User: The target is the DUF2093 domain-containing protein from Phenylobacterium sp.

Target sequence: MDASNKTGGPDLAVIHYGDGDFTVVRPGRFVLCAVSGVKIPLEALRYWSAVQQEAYAGPSEALTRWRGLNP

Starting nanobody, numbered sequentially along the chain: EVQLVESGGGLVQPGGSLTLSCAASGFTFSRYIMAWYRQAPGKKRELVAGIDGFGETTYMDSVKGRFTISRDNAKNSVYLQMNSLRAEDTAVYYCAAVLFNSAPPLDYWGQGTLVTVSS

The two are predicted to dock like this:
């Protein structure tokens, strides 16, 4: 079972966000949504900006951020 | 070539209903967030509703419970069911497709369909 989470490394991953994919720079369990601050498990990471190097939790956050950057 | 073609706009009385449709072609439909935006005269364009390829939706607060976005990936189509329409819903409604994970993000827009809610 995952009883060893106290002994694991940092939970926050460091990701390089690319064009159409991403690369794990430092292993971790999640990244933070740039809009809402919620944890995004890496297996659920679907939306990001390569330009801003940030991730989004879902379509609401992605569309909100995109509109904020396109005045 | 990418095309987004809206239909279903028109004149309707307050409290009425309309269904907007958007037929898409020329791109991999399931990879894009599909959205409806609207713009009233003198106002900034605003997000009304969005739906991703997995079916997750978002709505602006003022339309929650009244509008429903859906998509049919087999028909490359997205729909906006608008119920309980109010005068403030009067606007040109645009279908949009957005791909965030590209660099830069790709977006495509339809020409818009006018919805007028008036007595």
């Amino acid at each position: 079972m995952d009883a060893s989470n106290k002994t694991g490394g940092p939970d926050l991953a460091v990701i390089h966000y690319g064009d159409g994919d991403f690369t794990v720079v430092r292993p971790g369990r999640f990244v933070l949504c740039a809009v809402s601050g919620v944890k995004i498990p890496l297996e659920a990471l679907r939306y990001w900006s390569a330009v801003q190097q940030e991730a989004y939790a879902g379509p609401s956050e992605a569309l909100t951020r995109w509109r904020g950057l396109n005045p | 070539e990418v095309q987004l073609v809206e239909s279903g706009g028109g004149l309707v009385q307050p409290g009425g209903s309309l269904t907007l449709s958007c037929a898409a072609s020329g791109f991999t439909f399931s990879r894009y967030i599909m959205a409806w935006y609207r713009q009233a005269p003198g106002k900034k364009r605003e997000l009304v509703a969005g739906i991703d390829g997995f079916g997750e939706t978002t709505y602006m607060d003022s339309v929650k419970g009244r509008f429903t976005i859906s998509r049919d990936n087999a028909k490359n189509s997205v729909y906006l069911q608008m119920n309980s329409l109010r005068a403030e819903d009067t606007a040109v409604y645009y279908c949009a497709a957005v791909l965030f994970n590209s660099a830069p993000p790709l977006d495509y827009w339809g020409q818009g369909t006018l919805v007028t809610v008036s007595s």

Model: Every structure and outcome here comes from a computational model's assessment of the interface, with nothing measured in a lab.

User: What does methionine in place of the binder's Asn101 do?

Model: It is predicted to diminish binding, so the parent sequence stays. This CDR3 asparagine rests against target Trp48 and hydrogen bonds to the backbone of target Arg46 and Trp48, while its own backbone pairs with target Gly20. The methionine design has no reliable modelled arrangement, so the missing amide is only a plausible cause.

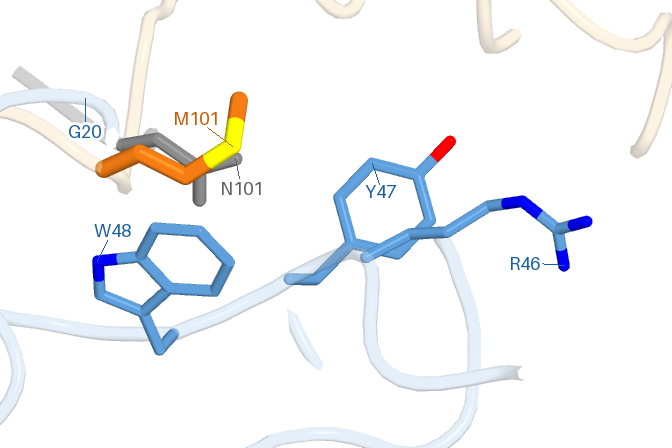
Methionine (orange) in place of binder Asn101 (gray), with target Gly20, Arg46, Tyr47 and Trp48 in blue. Dashes in these pictures mark polar contacts in a single prediction; the text follows the consensus of the predictions, so the two can differ.

User: And isoleucine in place of Pro105?

Model: This change is predicted to boost binding greatly, and the design becomes the parent sequence. The CDR3 proline only grazes target Trp66, whereas isoleucine lies against both Trp66 and Ser49. Binder Tyr37 also gains contact with target Trp66, and binder Phe100 with target Tyr56. A larger hydrophobic side chain may cover the indole better, and removing proline may let the loop settle differently.

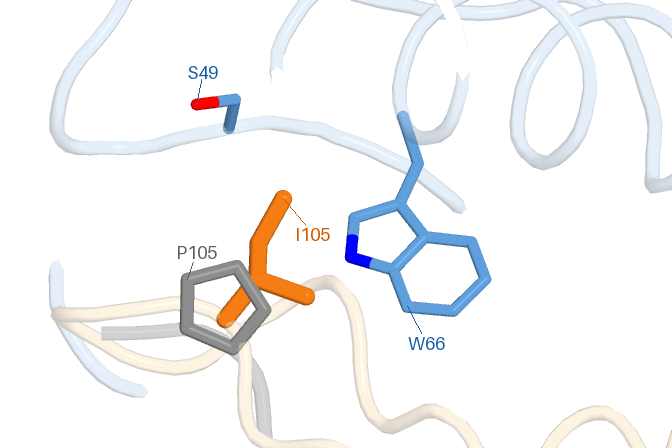
Isoleucine in place of binder Pro105, with target Ser49 and Trp66.

User: What about leucine in place of Phe100?

Model: Leucine is predicted to be very damaging and is not kept. In CDR3, the phenylalanine ring meets target Tyr56, Ala62, Leu63 and Trp66. Leucine retains only Ala62 and Trp66, and binder Ile105 loses target Ser49. This hydrophobic patch seems to need the breadth of a ring.

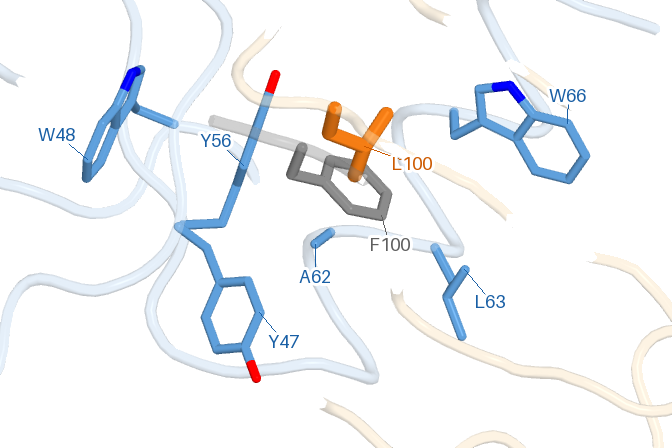
Leucine in place of binder Phe100, with target residues including Tyr56, Ala62, Leu63 and Trp66.

User: How does valine in place of Asp107 fare?

Model: It is predicted to diminish binding, so aspartate stays. Either residue at this CDR3 position touches target Trp66, but the surroundings shift. Binder Tyr37 loses target Arg67, binder Ala103 loses its backbone hydrogen bond to target Asp19, and binder Val98 trades target Trp66 for Leu63. A new salt bridge from binder Glu56 to target Arg46 apparently does not compensate.

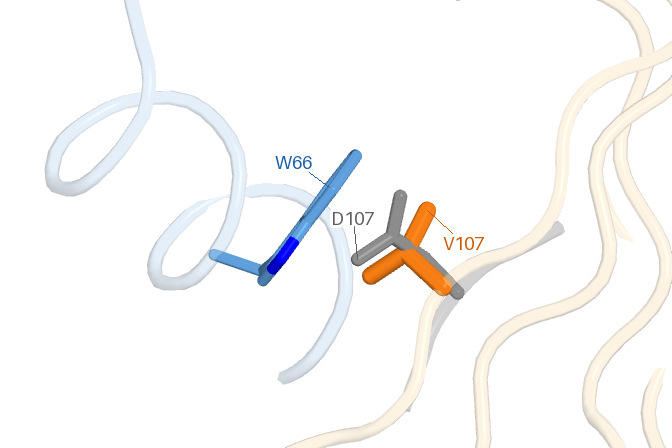
Valine in place of binder Asp107, with target Trp66.

User: What happens with serine in place of Asn101?

Model: The change is predicted to be damaging and is dropped. Serine preserves the backbone pairing with target Gly20 and the contact with Trp48, but seems too short for asparagine's hydrogen bonds to the target backbone at Arg46 and Trp48. Binder Tyr37 also loses target Arg67.

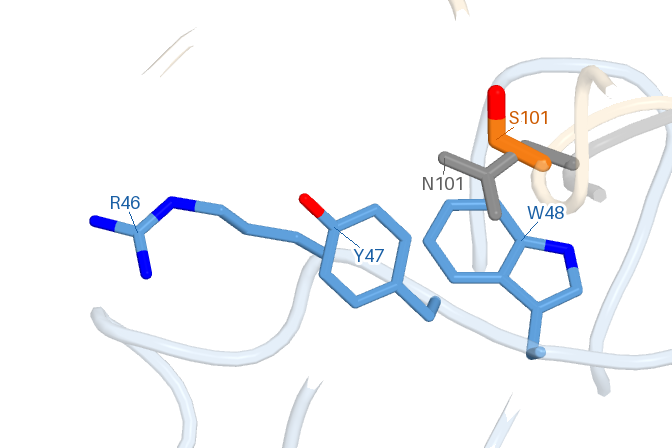
Serine in place of binder Asn101, with target Arg46, Tyr47 and Trp48.

User: And tyrosine in place of Asn101?

Model: Tyrosine is predicted to diminish binding sharply, leaving the parent sequence as it is. The modelled complex is too uncertain to describe new contacts. A bulky ring may fit poorly where asparagine's small amide meets the target backbone.

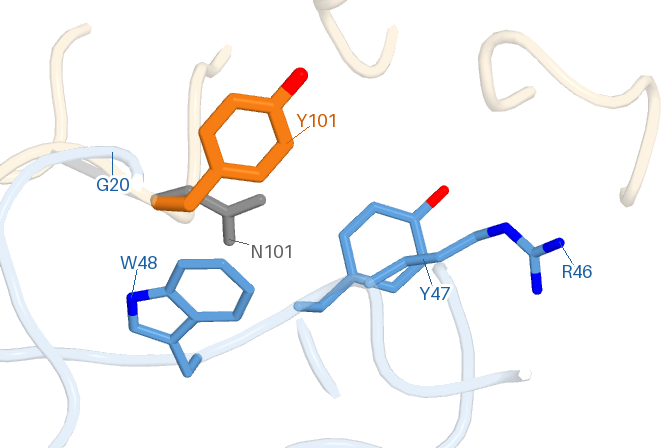
Tyrosine in place of binder Asn101, with target Gly20, Arg46, Tyr47 and Trp48.

User: What does valine in place of Ser102 do?

Model: It is predicted to be advantageous and joins Ile105 in the parent sequence. The CDR3 serine brushes target Asp19 and Ala50, and valine is similarly peripheral beside Asp19 and Gly20. Binder Val98 gains target Leu63, while binder Ile105 loses target Ser49. These contacts do not clearly explain the gain.

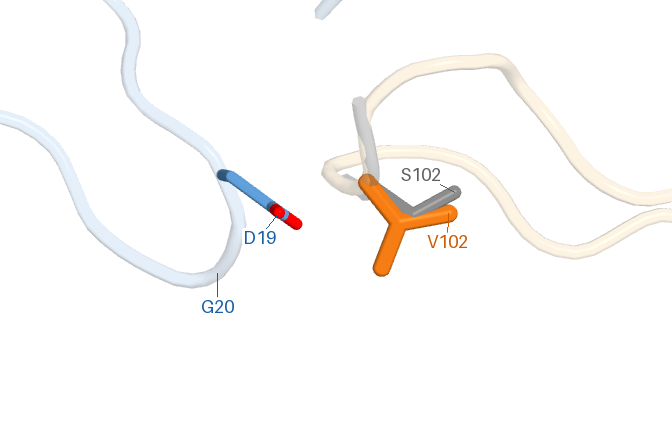
Valine in place of binder Ser102, with target Asp19 and Gly20.

User: How about glycine in place of Asp107?

Model: Glycine is predicted to be tolerated, with binding essentially unchanged, and the parent sequence stays. Most of this position's contact with target Trp66 disappears, as does the hydrogen bond from binder Ala103 to target Asp19, and binder Arg45 approaches the similarly charged target Arg67. In return, binder Ala35 meets target Leu63 and binder Ala96 meets target Trp66. These shifts may cancel, or aspartate may contribute little.

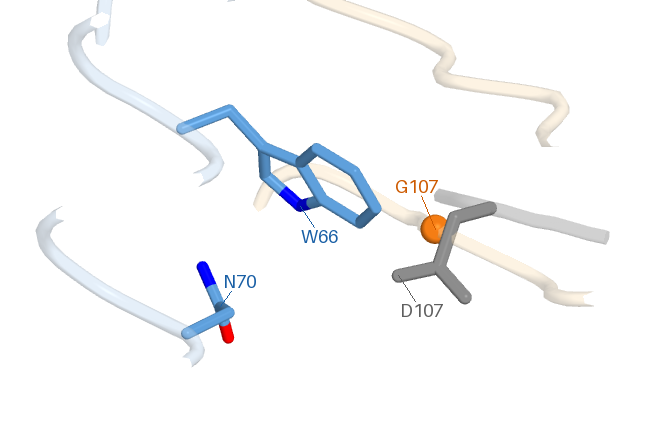
Glycine in place of binder Asp107, with target Trp66 and Asn70.

User: And tyrosine in place of Asp107?

Model: This change is predicted to boost binding and is carried into the parent sequence. Aspartate lies against target Trp66 alone. Tyrosine keeps that contact and extends to target Asn70, both touching it and hydrogen bonding to it. A ring tipped with a hydroxyl seems well suited to an indole with a polar amide just beyond it.

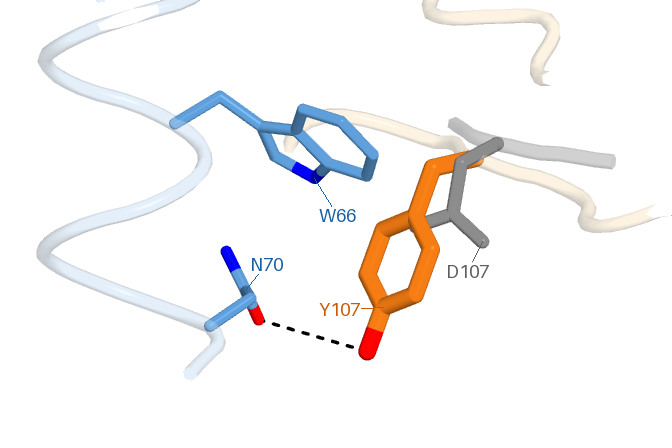
Tyrosine in place of binder Asp107, with target Trp66 and Asn70.

User: What about threonine in place of that Tyr107?

Model: Threonine is predicted to be highly damaging, so tyrosine stays. Although it touches and hydrogen bonds to target Trp66, it gives up Asn70. Binder Phe100 also loses target Tyr47, and binder Trp109 loses target Arg67. The new hydrogen bond apparently cannot replace tyrosine's reach and surface.

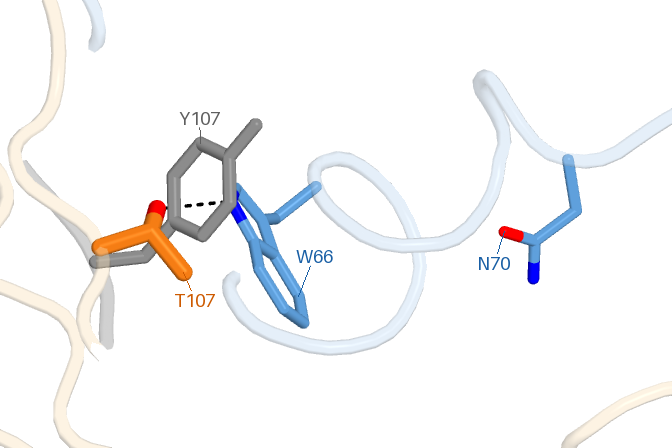
Threonine in place of binder Tyr107, with target Trp66 and Asn70.

User: How does leucine in place of Phe100 fare in the current parent sequence?

Model: Again it is predicted to diminish binding greatly and is dropped. Phenylalanine now contacts target Tyr47, Tyr56, Ala62 and Trp66, while leucine reaches only Tyr56 and Ala62. Binder Asn101 loses its backbone pairing with target Trp48, and binder Ala103 loses target Asp19, suggesting that the ring also positions the neighbouring loop residues.

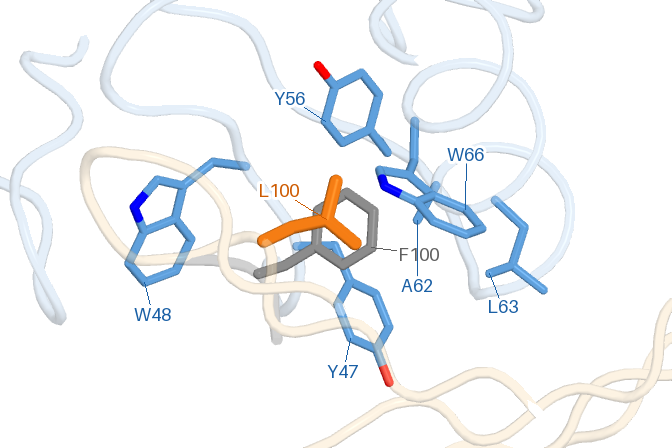
Leucine in place of binder Phe100, with target residues including Tyr47, Tyr56, Ala62 and Trp66.

User: And methionine in place of Asn101 in this parent sequence?

Model: It is predicted to be damaging, so asparagine remains. Methionine keeps the backbone pairing with target Gly20 and Trp48 and rests against Arg46 and Trp48. However, it cannot form the amide's hydrogen bonds to the target backbone, and the added packing seems a poor exchange.

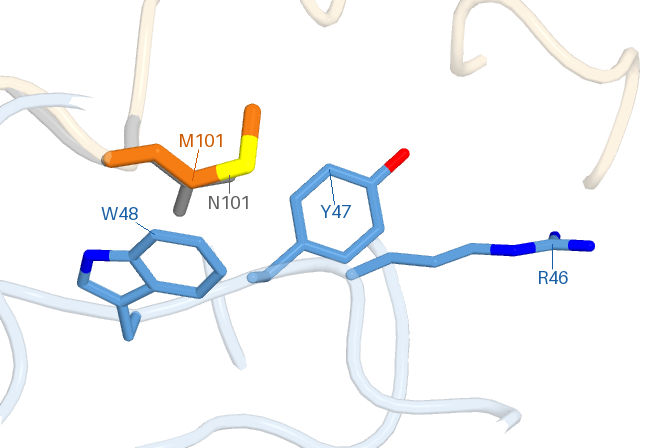
Methionine in place of binder Asn101, with target Arg46, Tyr47 and Trp48.

User: What does methionine in place of Ile33 do?

Model: This CDR1 change is predicted to diminish binding and is not kept. Both side chains contact target Tyr47, Pro59 and Leu63. Nearby, binder Thr58 gains target Pro59 but loses its hydrogen bond to Ser60, and binder Val98 loses target Leu63. The stiffer, branched isoleucine may hold this region in better register.

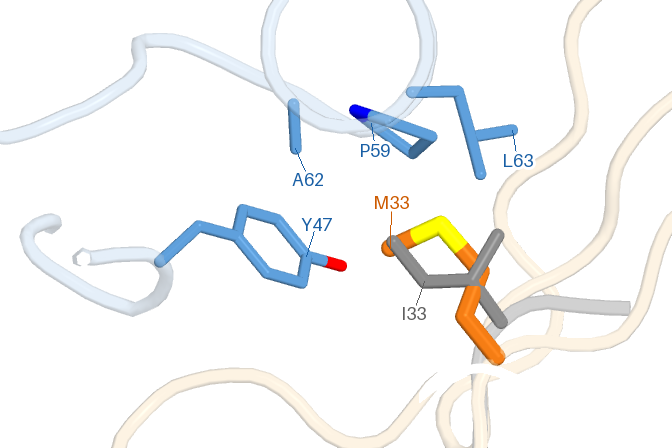
Methionine in place of binder Ile33, with target Tyr47, Pro59, Ala62 and Leu63.

User: How about glutamate in place of Tyr107?

Model: Glutamate is predicted to be severely damaging, and the parent sequence stands. It still touches target Trp66, but both the packing and the hydrogen bond with Asn70 vanish. Binder Phe100 loses target Tyr47, although binder Ile105 picks up target Trp66. A flexible, charged chain is probably a poor substitute for a flat ring here.

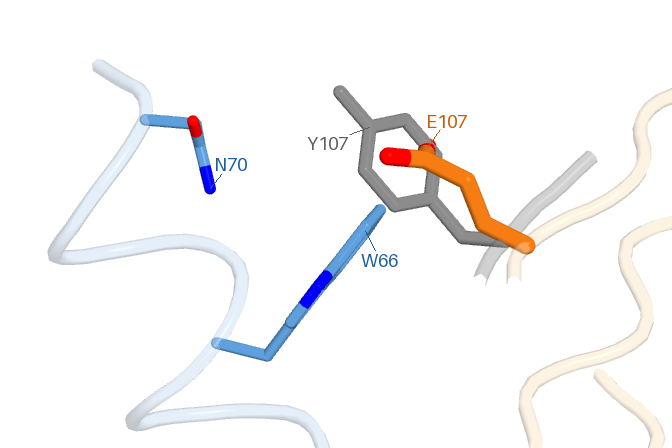
Glutamate in place of binder Tyr107, with target Trp66 and Asn70.

User: And arginine in place of Gly53?

Model: It is predicted to be tolerated, with no clear difference, and is not carried forward. Both residues at this CDR2 position merely skim target Tyr47, so there seems to be room for arginine but little for it to engage. Binder Thr58 loses its hydrogen bond to target Ser60, which suggests that this bond alone is not decisive.

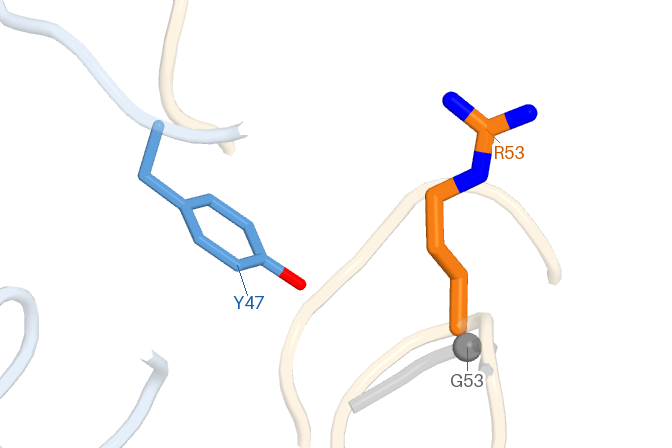
Arginine in place of binder Gly53, with target Tyr47.

User: What happens with isoleucine in place of Phe100?

Model: Isoleucine is predicted to diminish binding, so phenylalanine stays. It retains target Tyr47, Tyr56 and Ala62 but misses Trp66, which binder Ile105 touches instead. Binder Asn101 loses its backbone pairing with target Trp48, and binder Tyr107 its hydrogen bond to target Asn70. As with leucine, hydrophobicity without the ring appears insufficient.

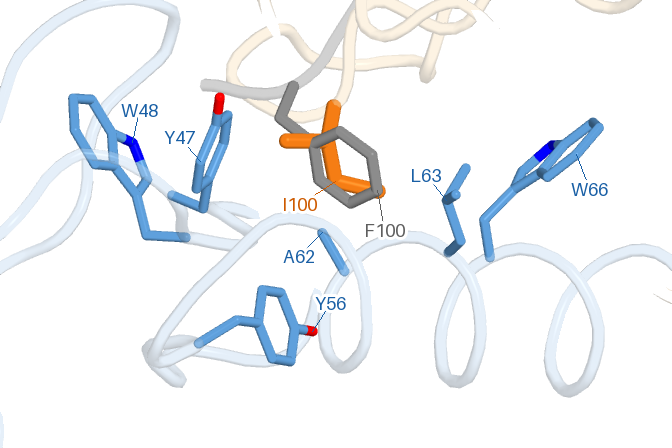
Isoleucine in place of binder Phe100, with target residues including Tyr47, Tyr56, Ala62 and Trp66.

User: And threonine in place of Asn101?

Model: That change is predicted to be damaging and is dropped. Threonine maintains the backbone pairing with target Gly20 and Trp48 and still rests on Trp48, while binder Ala96 gains target Trp66. The side-chain hydrogen bonds to the target backbone at Arg46 and Trp48 are gone, so a short hydroxyl again seems unable to stand in for the amide.

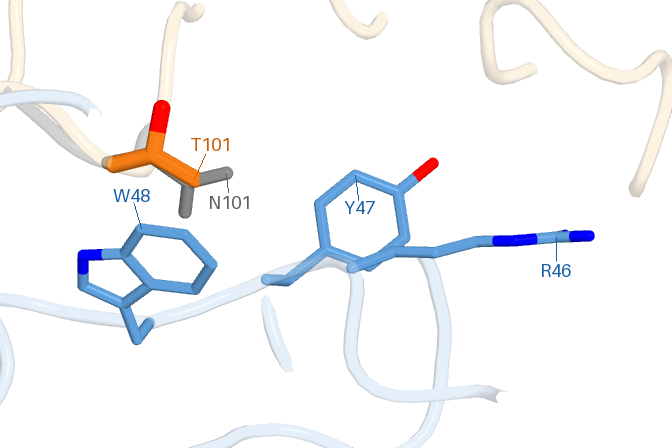
Threonine in place of binder Asn101, with target Arg46, Tyr47 and Trp48.

User: Which design comes out best overall?

Model: It is the one with isoleucine in place of Pro105, valine in place of Ser102 and tyrosine in place of Asp107. Together these changes are predicted to boost binding greatly over the start, and the interface is modelled with confidence.

Final sequence: EVQLVESGGGLVQPGGSLTLSCAASGFTFSRYIMAWYRQAPGKKRELVAGIDGFGETTYMDSVKGRFTISRDNAKNSVYLQMNSLRAEDTAVYYCAAVLFNVAPILYYWGQGTLVTVSS

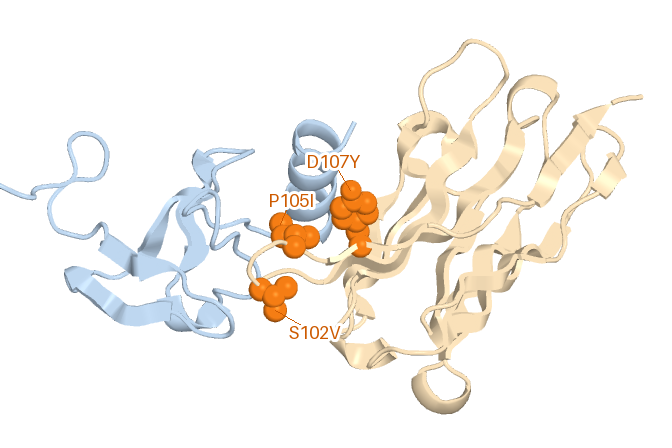
The whole final complex, with the target pale blue, the binder pale orange and binder Val102, Ile105 and Tyr107 as orange spheres.

User: What does this target want from a binder?

Model: The predictions favor a CDR3 that combines aromatic packing with precise hydrogen bonds. At binder position 100 they favor phenylalanine, spanning target Tyr47, Tyr56, Ala62 and Trp66. At 101 they favor asparagine, whose amide engages the target backbone at Arg46 and Trp48, and at 107 tyrosine, which reaches from target Trp66 to Asn70. Isoleucine at 105 and valine at 102 are also preferred, though neither is a main contact in the final model, so they may act through loop shape.

Outside CDR3, isoleucine is favored over methionine at binder position 33, against target Tyr47, Pro59 and Leu63. The binder's framework residues Tyr37, Leu47 and Trp109 cover the target helix at Leu63, Trp66 and Arg67, and binder Asp52 hydrogen bonds to target Tyr47, but no design tests alternatives at those positions.

The predictions argue against leucine or isoleucine at binder position 100, against trading the amide at 101 for a short hydroxyl or a bulkier side chain, and against valine, threonine or glutamate at 107.